The target was nitrogen regulatory protein P-II: MKKIEAIIKPFKLDEVKQALLAFDVMGLTVTEAKGFGPKNARTEFYRGVGYDLDFIPAVKIEVTLDDGASGAVVEAIRQAATTGGAGDGKIFVSSVEKVVRIRTGETGRDAI

The starting nanobody, numbered sequentially along its chain, was: EVQLVESGGGLVQAGGSLRLSCVASGIILRGRSLAWYRQPPGNERDWVATIKNTIRYYADSVKGRFTVSRDNAKNTLYLQMNSLEPEDTATYYCWDFKAKIWGQGTLVTVSS

Folding the sequences together gives this model.
């Protein structure tokens, strides 16, 4: 099983959700987040008088999938989330060793 | 019984066009999430395109050249392939995300 975590711009959430639904991905978790990292603008701040600590709003989407579906879904999320500009985010794909359904204690495919 | 049957493959010169068809029986394609995949010789199946209602997604390698569509009256999924390249040589399969079934495939060979 694979877990996909996508950090995206907040205004792309509906587009990414529609992309996931088009691949029959019905379950996802959304977390509000803030990002901080190097950009051309931040490089200029290091030459300036002050340091800018402003975080950029972001959203994290989490889905769990069978291994075979992850490549297509990753590409669909990327296409839906991109603006072509800085701060478009990242997609992380990891292997999930174990999934446990809290209500029943079921594991593996039965838990997702 | 649910079946998907692909057709329209063949030998074509680079730069040429083909239209693939996938006829469904035992299910109604209207409103479903449907996809085309391809398997190049000696390689794994790669995602090509997905359609749900009016929403379409394409792999970067085919974007701008391929068009996925559906004719609900004929219960048929289509893939219009233009500007074909030798790298497009593969067996093409249609896929229904809900029934999780493959067709038999149709071979497309693009000569240089």
């Amino acid at each position: 099983m694979k877990k996909i975590e996508a950090i995206i711009k907040p205004f792309k959430l509906d587009e990414v959700k529609q992309a996931l639904l088009a691949f029959d991905v019905m379950g996802l978790t959304v977390t509000e987040a803030k990002g901080f990292g190097p950009k051309n603008a931040r490089t200029e701040f290091y030459r300036g008088v002050g340091y800018d600590l402003d975080f950029i709003p972001a959203v994290k989407i989490e889905v769990t999938l069978d291994d075979g579906a992850s490549g297509a879904v990753v590409e669909a999320i990327r296409q839906a989330a991109t603006t072509g500009g800085a701060g478009d985010g990242k997609i992380f794909v990891s292997s999930v060793e174990k999934v446990v359904r809290i209500r029943t204690g079921e594991t593996g495919r039965d838990a997702i | 019984e649910v079946q998907l049957v692909e057709s329209g493959g063949g030998l074509v010169q680079a730069g040429g066009s083909l239209r693939l068809s996938c006829v469904a029986s035992g299910i109604i394609l209207r409103g479903r999430s449907l996809a085309w995949y391809r398997q190049p010789p000696g390689n794994e199946r790669d995602w090509v395109a997905t359609i749900k209602n009016t929403i379409r997604y394409y792999a970067d390698s085919v974007k701008g050249r391929f068009t996925v569509s559906r004719d609900n009256a004929k219960n048929t999924l289509y893939l219009q392939m233009n500007s074909l390249e030798p790298e497009d040589t593969a067996t093409y399969y249609c896929w229904d995300f809900k029934a999780k079934i493959w067709g038999q495939g149709t071979l497309v060979t693009v000569s240089s």

All structures and binding effects described here were computed, and none was measured.

## Candidate 1: positions 33, 58 and 97

The nanobody's Ser33 to Asp, Tyr58 to Gly and Phe97 to Asn together scored far below the starting design, the first baseline. Ser33 in CDR1 had hydrogen-bonded to the backbone of target Ala22, Tyr58 in CDR2 had used its own backbone to bond with target Gln79, and Phe97 in CDR3 had rested against target Phe23 and Asp24. The candidate had no reliable pose, and no single mutation could be blamed.

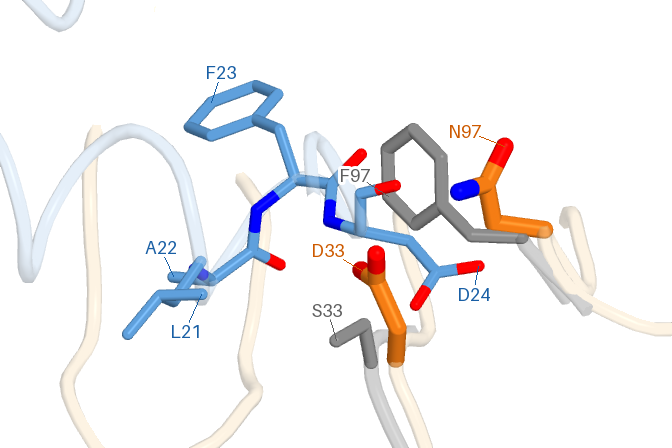
Ser33 to Asp and Phe97 to Asn near target Ala22, Phe23 and Asp24, with old side chains gray, new ones orange and target residues blue. Each close-up shows one of several predicted models, with close polar atoms joined by dashes; the text counts only contacts that most of the models share.

## Candidate 2: position 50

Predicted affinity fell with Thr50 to Tyr in CDR2. Threonine had touched target Phe23, while tyrosine also reached Ala72 and hydrogen-bonded to the Ala22 backbone. However, the nanobody's Trp47 lost target Phe23, and its Tyr57 lost packing against Ala19 and Ala22. The large ring probably made its contacts at its neighbors' expense.

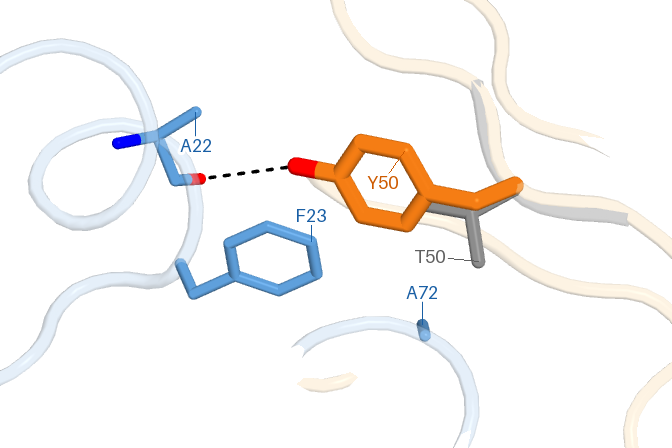
Thr50 to Tyr beside target Ala22, Phe23 and Ala72.

## Candidate 3: position 58

Tyr58 to Ile was predicted to be harmful. The hydrogen bond to target Gln79 had come from this residue's backbone, which isoleucine shares, yet the candidate could not be placed with confidence. The contacts did not explain the loss.

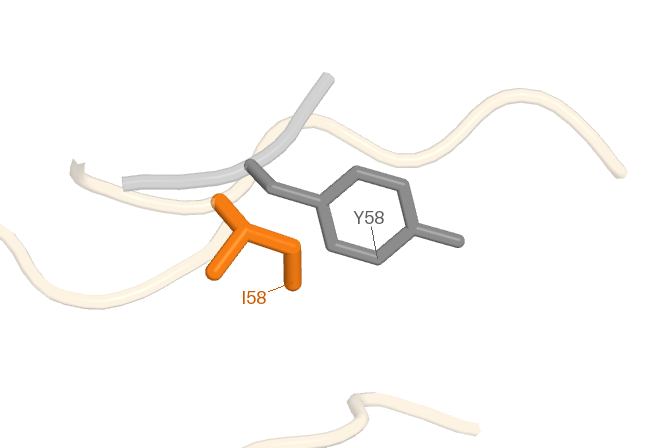
Tyr58 to Ile, with no target residue close enough to draw.

## Candidate 4: positions 57, 58 and 97

Combining Tyr57 to Glu, Tyr58 to Trp and Phe97 to Leu sent predicted affinity sharply down. Tyr57 in CDR2 had covered target Ala19, Ala22 and Phe23 and hydrogen-bonded to the Ala19 backbone. A charged glutamate would suit that nonpolar helix face poorly, but with two other mutations and no dependable pose, the cause stayed uncertain.

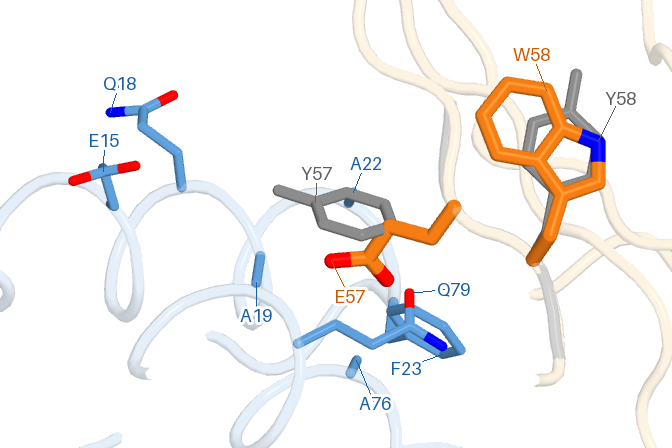
Tyr57 to Glu and Tyr58 to Trp near target Ala19, Ala22, Phe23 and Gln79.

## Candidate 5: position 50

Thr50 to Ile was predicted to be strongly deleterious. Threonine had packed against target Phe23, seemingly a natural partner for isoleucine, but no convincing pose emerged. As tyrosine had also done badly, the position may have needed a small side chain or threonine's particular placement of a hydroxyl.

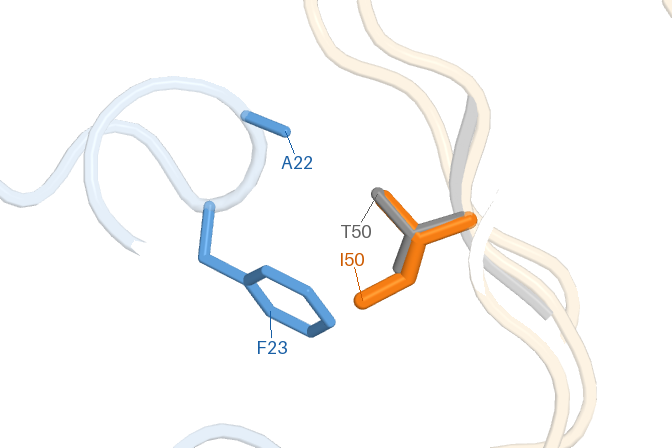
Thr50 to Ile beside target Ala22 and Phe23.

## Candidate 6: position 52

Predicted affinity rose with Lys52 to Arg in CDR2, and this candidate became the baseline. Lysine had only packed against target Ala22. Arginine kept that contact, added a hydrogen bond to the Leu21 backbone and formed a salt bridge with Asp24. Its broad guanidinium group can engage several oxygens at once, which probably suited this junction of helix and loop. The nanobody's Thr50 and Ile55 also gained contacts, with target Ala22 and Gln18 respectively.

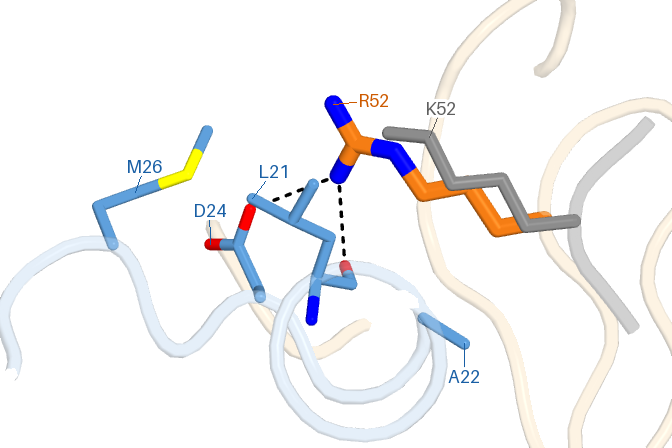
Lys52 to Arg among target Leu21, Ala22, Asp24 and Met26.

## Candidate 7: positions 33, 50 and 97

Ser33 to Phe, Thr50 to Phe and Phe97 to Met together scored far below the baseline. Phe33 lay against target Ala22, Phe23 and Asp24 but could not make serine's hydrogen bonds to the Leu21 and Ala22 backbone. Phe50 traded target Ala22 for Ala72, and Met97 traded Asp24 for Ala69. The nanobody shifted and its Trp47 left target Phe23, suggesting crowding, though the mutations' effects could not be separated.

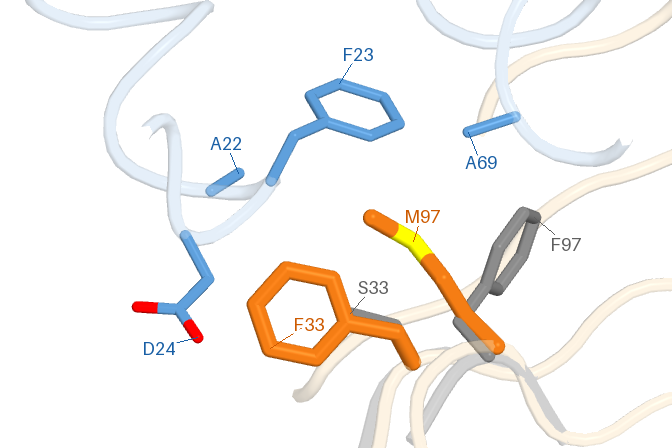
Ser33 to Phe and Phe97 to Met near target Ala22, Phe23, Asp24 and Ala69.

## Candidate 8: position 50

Thr50 to Tyr, now alongside Arg52, was predicted to be very harmful. Tyrosine kept target Phe23 but exchanged Ala22 for Ala72, and the nanobody moved. Its Trp47 again lost target Phe23, while Arg52 lost both the Leu21 hydrogen bond and the Asp24 salt bridge. Making room for the ring apparently undid what arginine had gained.

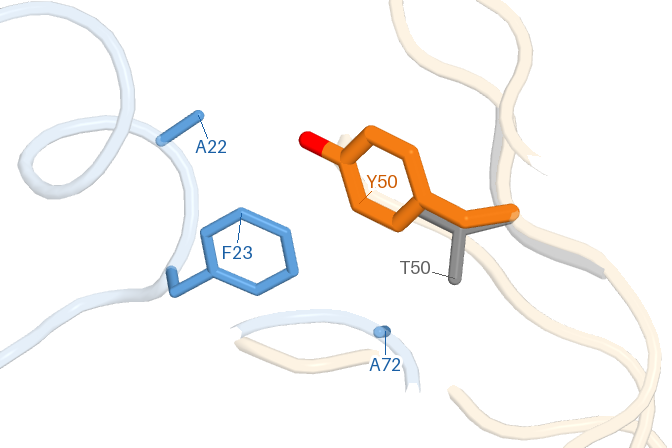
Thr50 to Tyr with target Ala22, Phe23 and Ala72.

## Candidate 9: positions 33, 57 and 59

With Ser33 to Asn, Tyr57 to Gly and Ala59 to Tyr, predicted affinity fell steeply. Glycine removed the side chain covering target Ala19, Ala22 and Phe23, asparagine replaced a compact hydrogen-bond donor, and tyrosine added bulk in CDR2 where alanine had just grazed target Gln79. Any of these could have mattered, and the pose was too uncertain to say more.

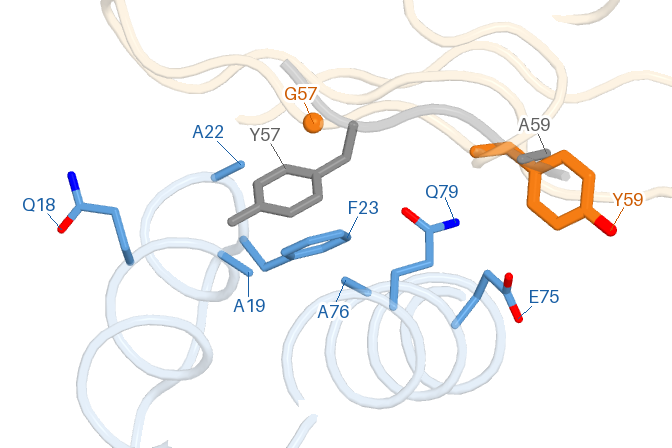
Tyr57 to Gly and Ala59 to Tyr near target Ala19, Phe23, Glu75 and Gln79.

## Candidate 10: positions 57, 58 and 98

Tyr57 to Leu, Tyr58 to Ile and Lys98 to Arg were jointly predicted to be beneficial, and all three entered the baseline. Leu57 gave up tyrosine's hydrogen bond but still packed against target Ala19 and Phe23, while the nanobody's Ile55 gained contact with Ala22. Ile58 kept the backbone bond to target Gln79, and Arg98 in CDR3, like lysine, only brushed Asp24.

A better nonpolar fit along the helix was one plausible reason, but no mutation could take the credit alone. Ile58 had scored below the starting design by itself, so its effect may have depended on its surroundings.

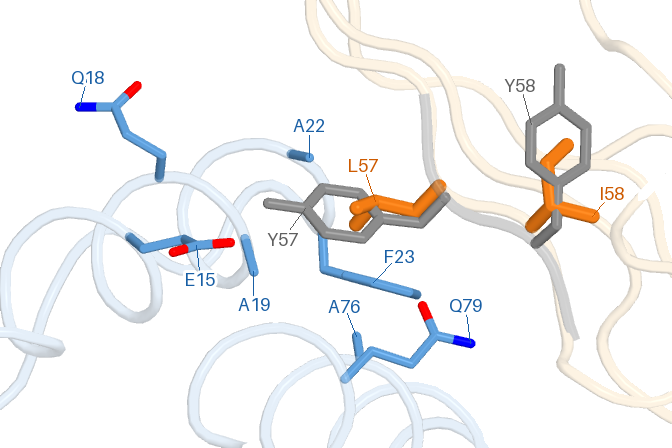
Tyr57 to Leu and Tyr58 to Ile near target Ala19, Ala22, Phe23 and Gln79.

## Candidate 11: position 33

Ser33 to Tyr scored far below the new baseline. Serine had hydrogen-bonded to the backbone of target Leu21 and Ala22 and touched Asp24. The tyrosine candidate had no trustworthy pose, perhaps because a ring could not fit so close to the target's main chain.

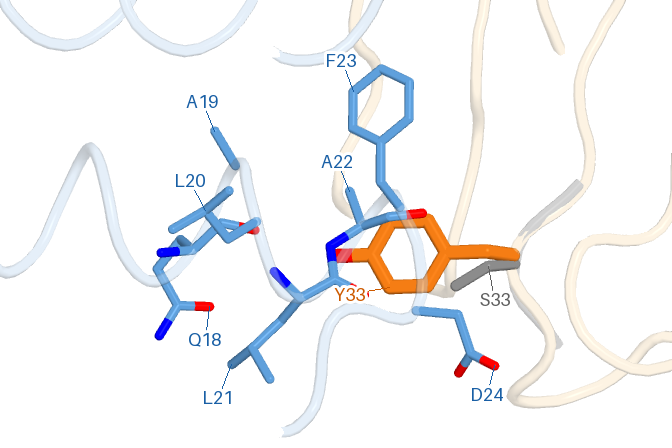
Ser33 to Tyr near target Leu21, Ala22, Phe23 and Asp24.

## Candidate 12: position 33

Ser33 to Arg lowered predicted affinity greatly. Arginine might in principle have paired with target Asp24, but no well-defined complex replaced the one held by serine's backbone contacts. Together with the tyrosine result, this suggested that size mattered more here than a complementary charge.

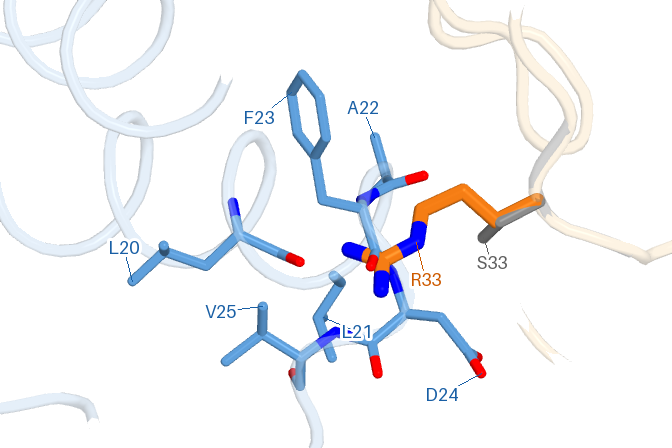
Ser33 to Arg near target Leu21, Ala22, Asp24 and Val25.

## Candidate 13: positions 52, 58 and 98

Reverting Arg52 to Lys, Ile58 to Tyr and Arg98 to Lys was predicted to be deleterious. Lys52 kept the salt bridge with target Asp24 but not the hydrogen bond to Leu21, Tyr58 still bonded to Gln79, and Lys98 made no consistent contact. The nanobody's Ser33 also lost target Leu21 and Asp24. Leu57, the only mutation left, was not enough to match the baseline.

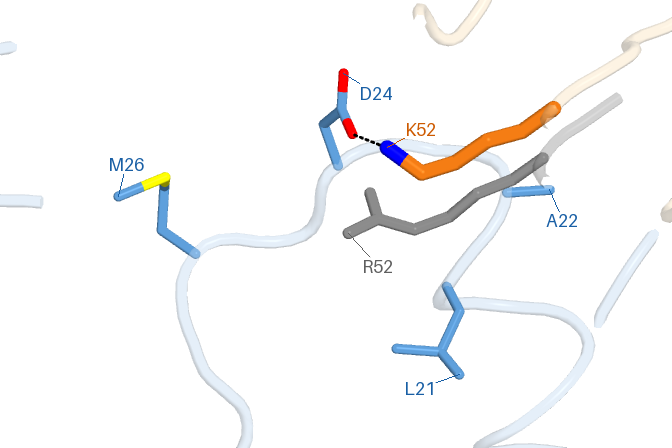
Arg52 to Lys beside target Leu21, Ala22, Asp24 and Met26.

## Candidate 14: positions 52, 58 and 97

Predicted affinity fell a long way with Arg52 to Ser, Ile58 to Phe and Phe97 to Leu. A short, neutral serine could not reproduce arginine's salt bridge with target Asp24. That was a plausible cost, but the other mutations, near target Gln79 and Phe23, could also have contributed, and the pose was unresolved.

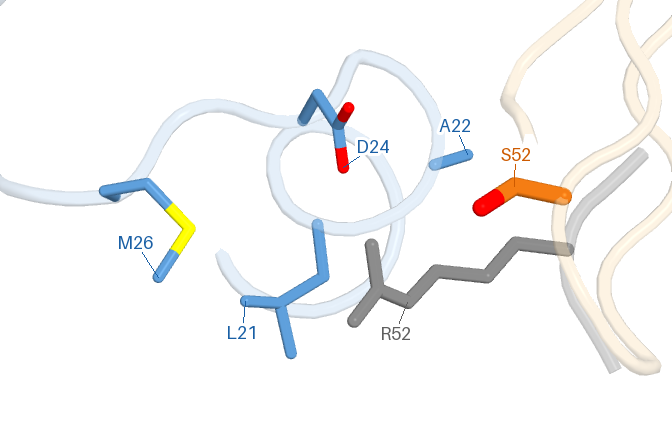
Arg52 to Ser near target Leu21, Ala22, Asp24 and Met26.

## Candidate 15: position 100

Lys100 to Pro in CDR3 was predicted to be severely harmful. Lysine had lain against target Arg109 despite their like charges, and proline removed that repulsion while touching both Arg109 and Asp66. Elsewhere, the nanobody's Trp47 lost target Phe23 and its Ser33 lost the Leu21 hydrogen bond. Proline's rigid backbone may have reshaped the loop, and it could not pair with the acidic Asp66 as lysine could.

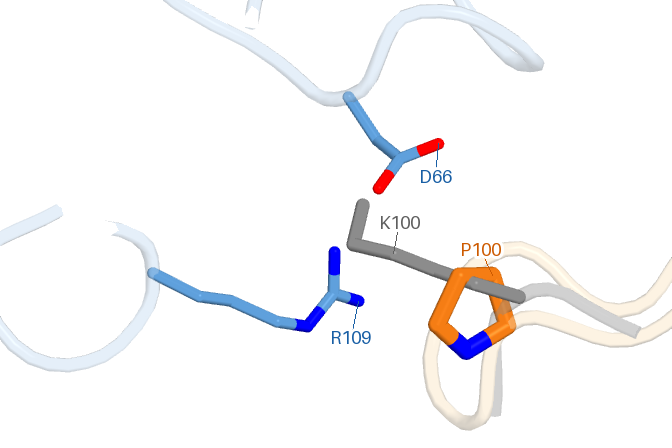
Lys100 to Pro between target Asp66 and Arg109.

## Candidate 16: position 97

Phe97 to Ile scored above the baseline and replaced it. Phenylalanine had touched target Phe23 and Asp24, whereas isoleucine touched only Phe23. The nanobody's Arg52 gained packing against target Leu21, although Ser33 lost its hydrogen bond there. The smaller side chain may have kept the useful nonpolar contact while leaving more room for polar partners around Asp24.

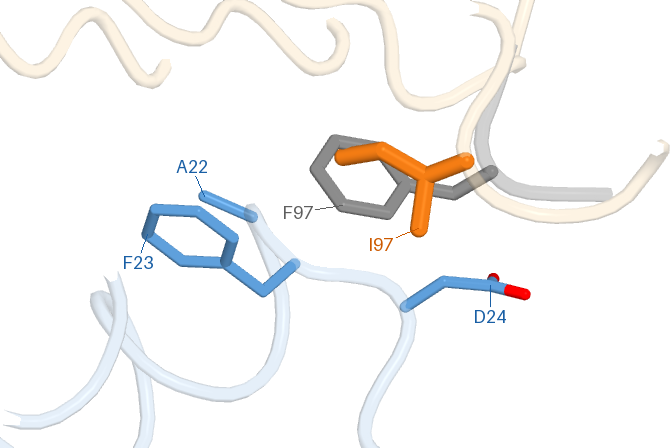
Phe97 to Ile beside target Ala22, Phe23 and Asp24.

## Candidate 17: position 52

Arg52 to Lys, this time alone, made predicted affinity fall. Lysine retained target Ala22 and the Asp24 salt bridge but did not pack against Leu21. Around target Asp24, the nanobody's Ser33 gained a hydrogen bond while its Arg98 lost a salt bridge. Arginine's reach and shape therefore seemed to matter in addition to its charge.

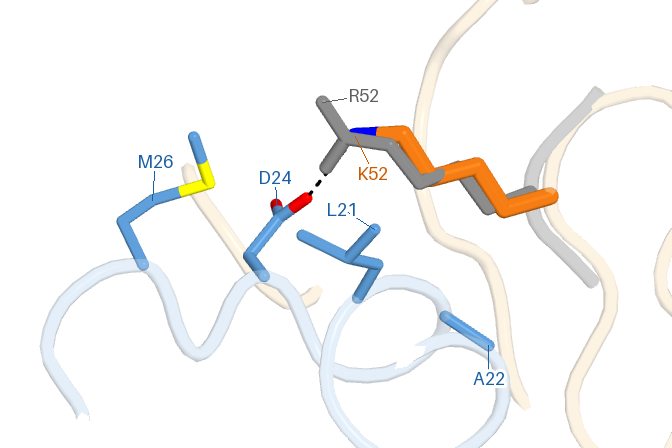
Arg52 to Lys among target Leu21, Ala22, Asp24 and Met26.

## Candidate 18: position 52

Arg52 to Tyr scored far below the baseline. Tyrosine preserved the packing against target Leu21 and Ala22 but could not form the salt bridge with Asp24. The nanobody's Ile55 and Leu57 also lost target Ala22, and Lys100 lost a salt bridge with target Asp66. Packing without positive charge appeared insufficient here.

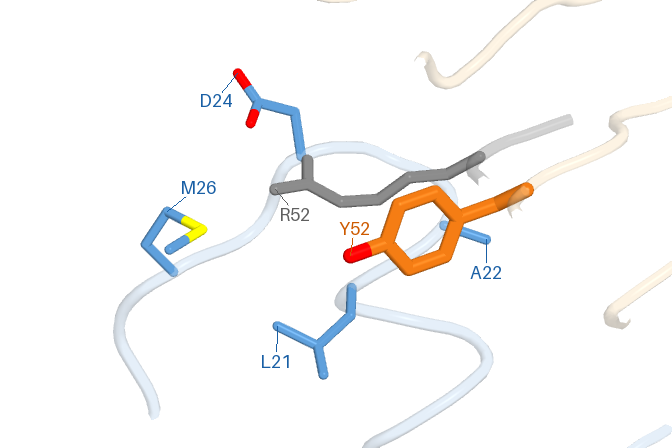
Arg52 to Tyr beside target Leu21, Ala22, Asp24 and Met26.

## What the predictions favored

The best design was candidate 16, carrying Lys52 to Arg, Tyr57 to Leu, Tyr58 to Ile, Phe97 to Ile and Lys98 to Arg. Its predicted affinity was far above the starting design's, and its interface was modelled with confidence.

Its sequence was: EVQLVESGGGLVQAGGSLRLSCVASGIILRGRSLAWYRQPPGNERDWVATIRNTIRLIADSVKGRFTVSRDNAKNTLYLQMNSLEPEDTATYYCWDIRAKIWGQGTLVTVSS

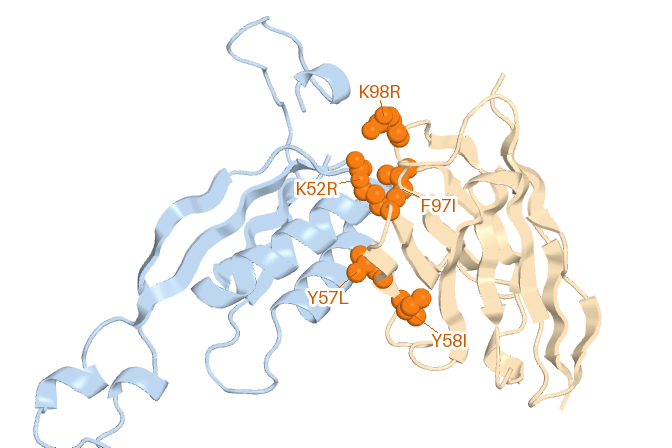
The final complex, with the target pale blue, the nanobody pale orange and side chains that differ from the start as orange spheres.

The predictions favored a close, largely nonpolar fit over target Ala19, Ala22 and Phe23, supplied by the nanobody's Trp47, Thr50, Ile55, Leu57 and Ile97. Target Asp24 was best met by positive charge, from Arg52 in particular, with Arg98 adding a second salt bridge and a small Ser33 bonding to the nearby backbone. At the edges, the nanobody's Ile58 backbone and Asp60 engaged target Gln79, Asp60 paired with Arg78, and Lys100 paired with Asp66.

The models argued against larger side chains at nanobody positions 33 and 50, replacing Arg52, and proline at position 100. Added contacts were repeatedly a poor trade when they came with Trp47 slipping off target Phe23.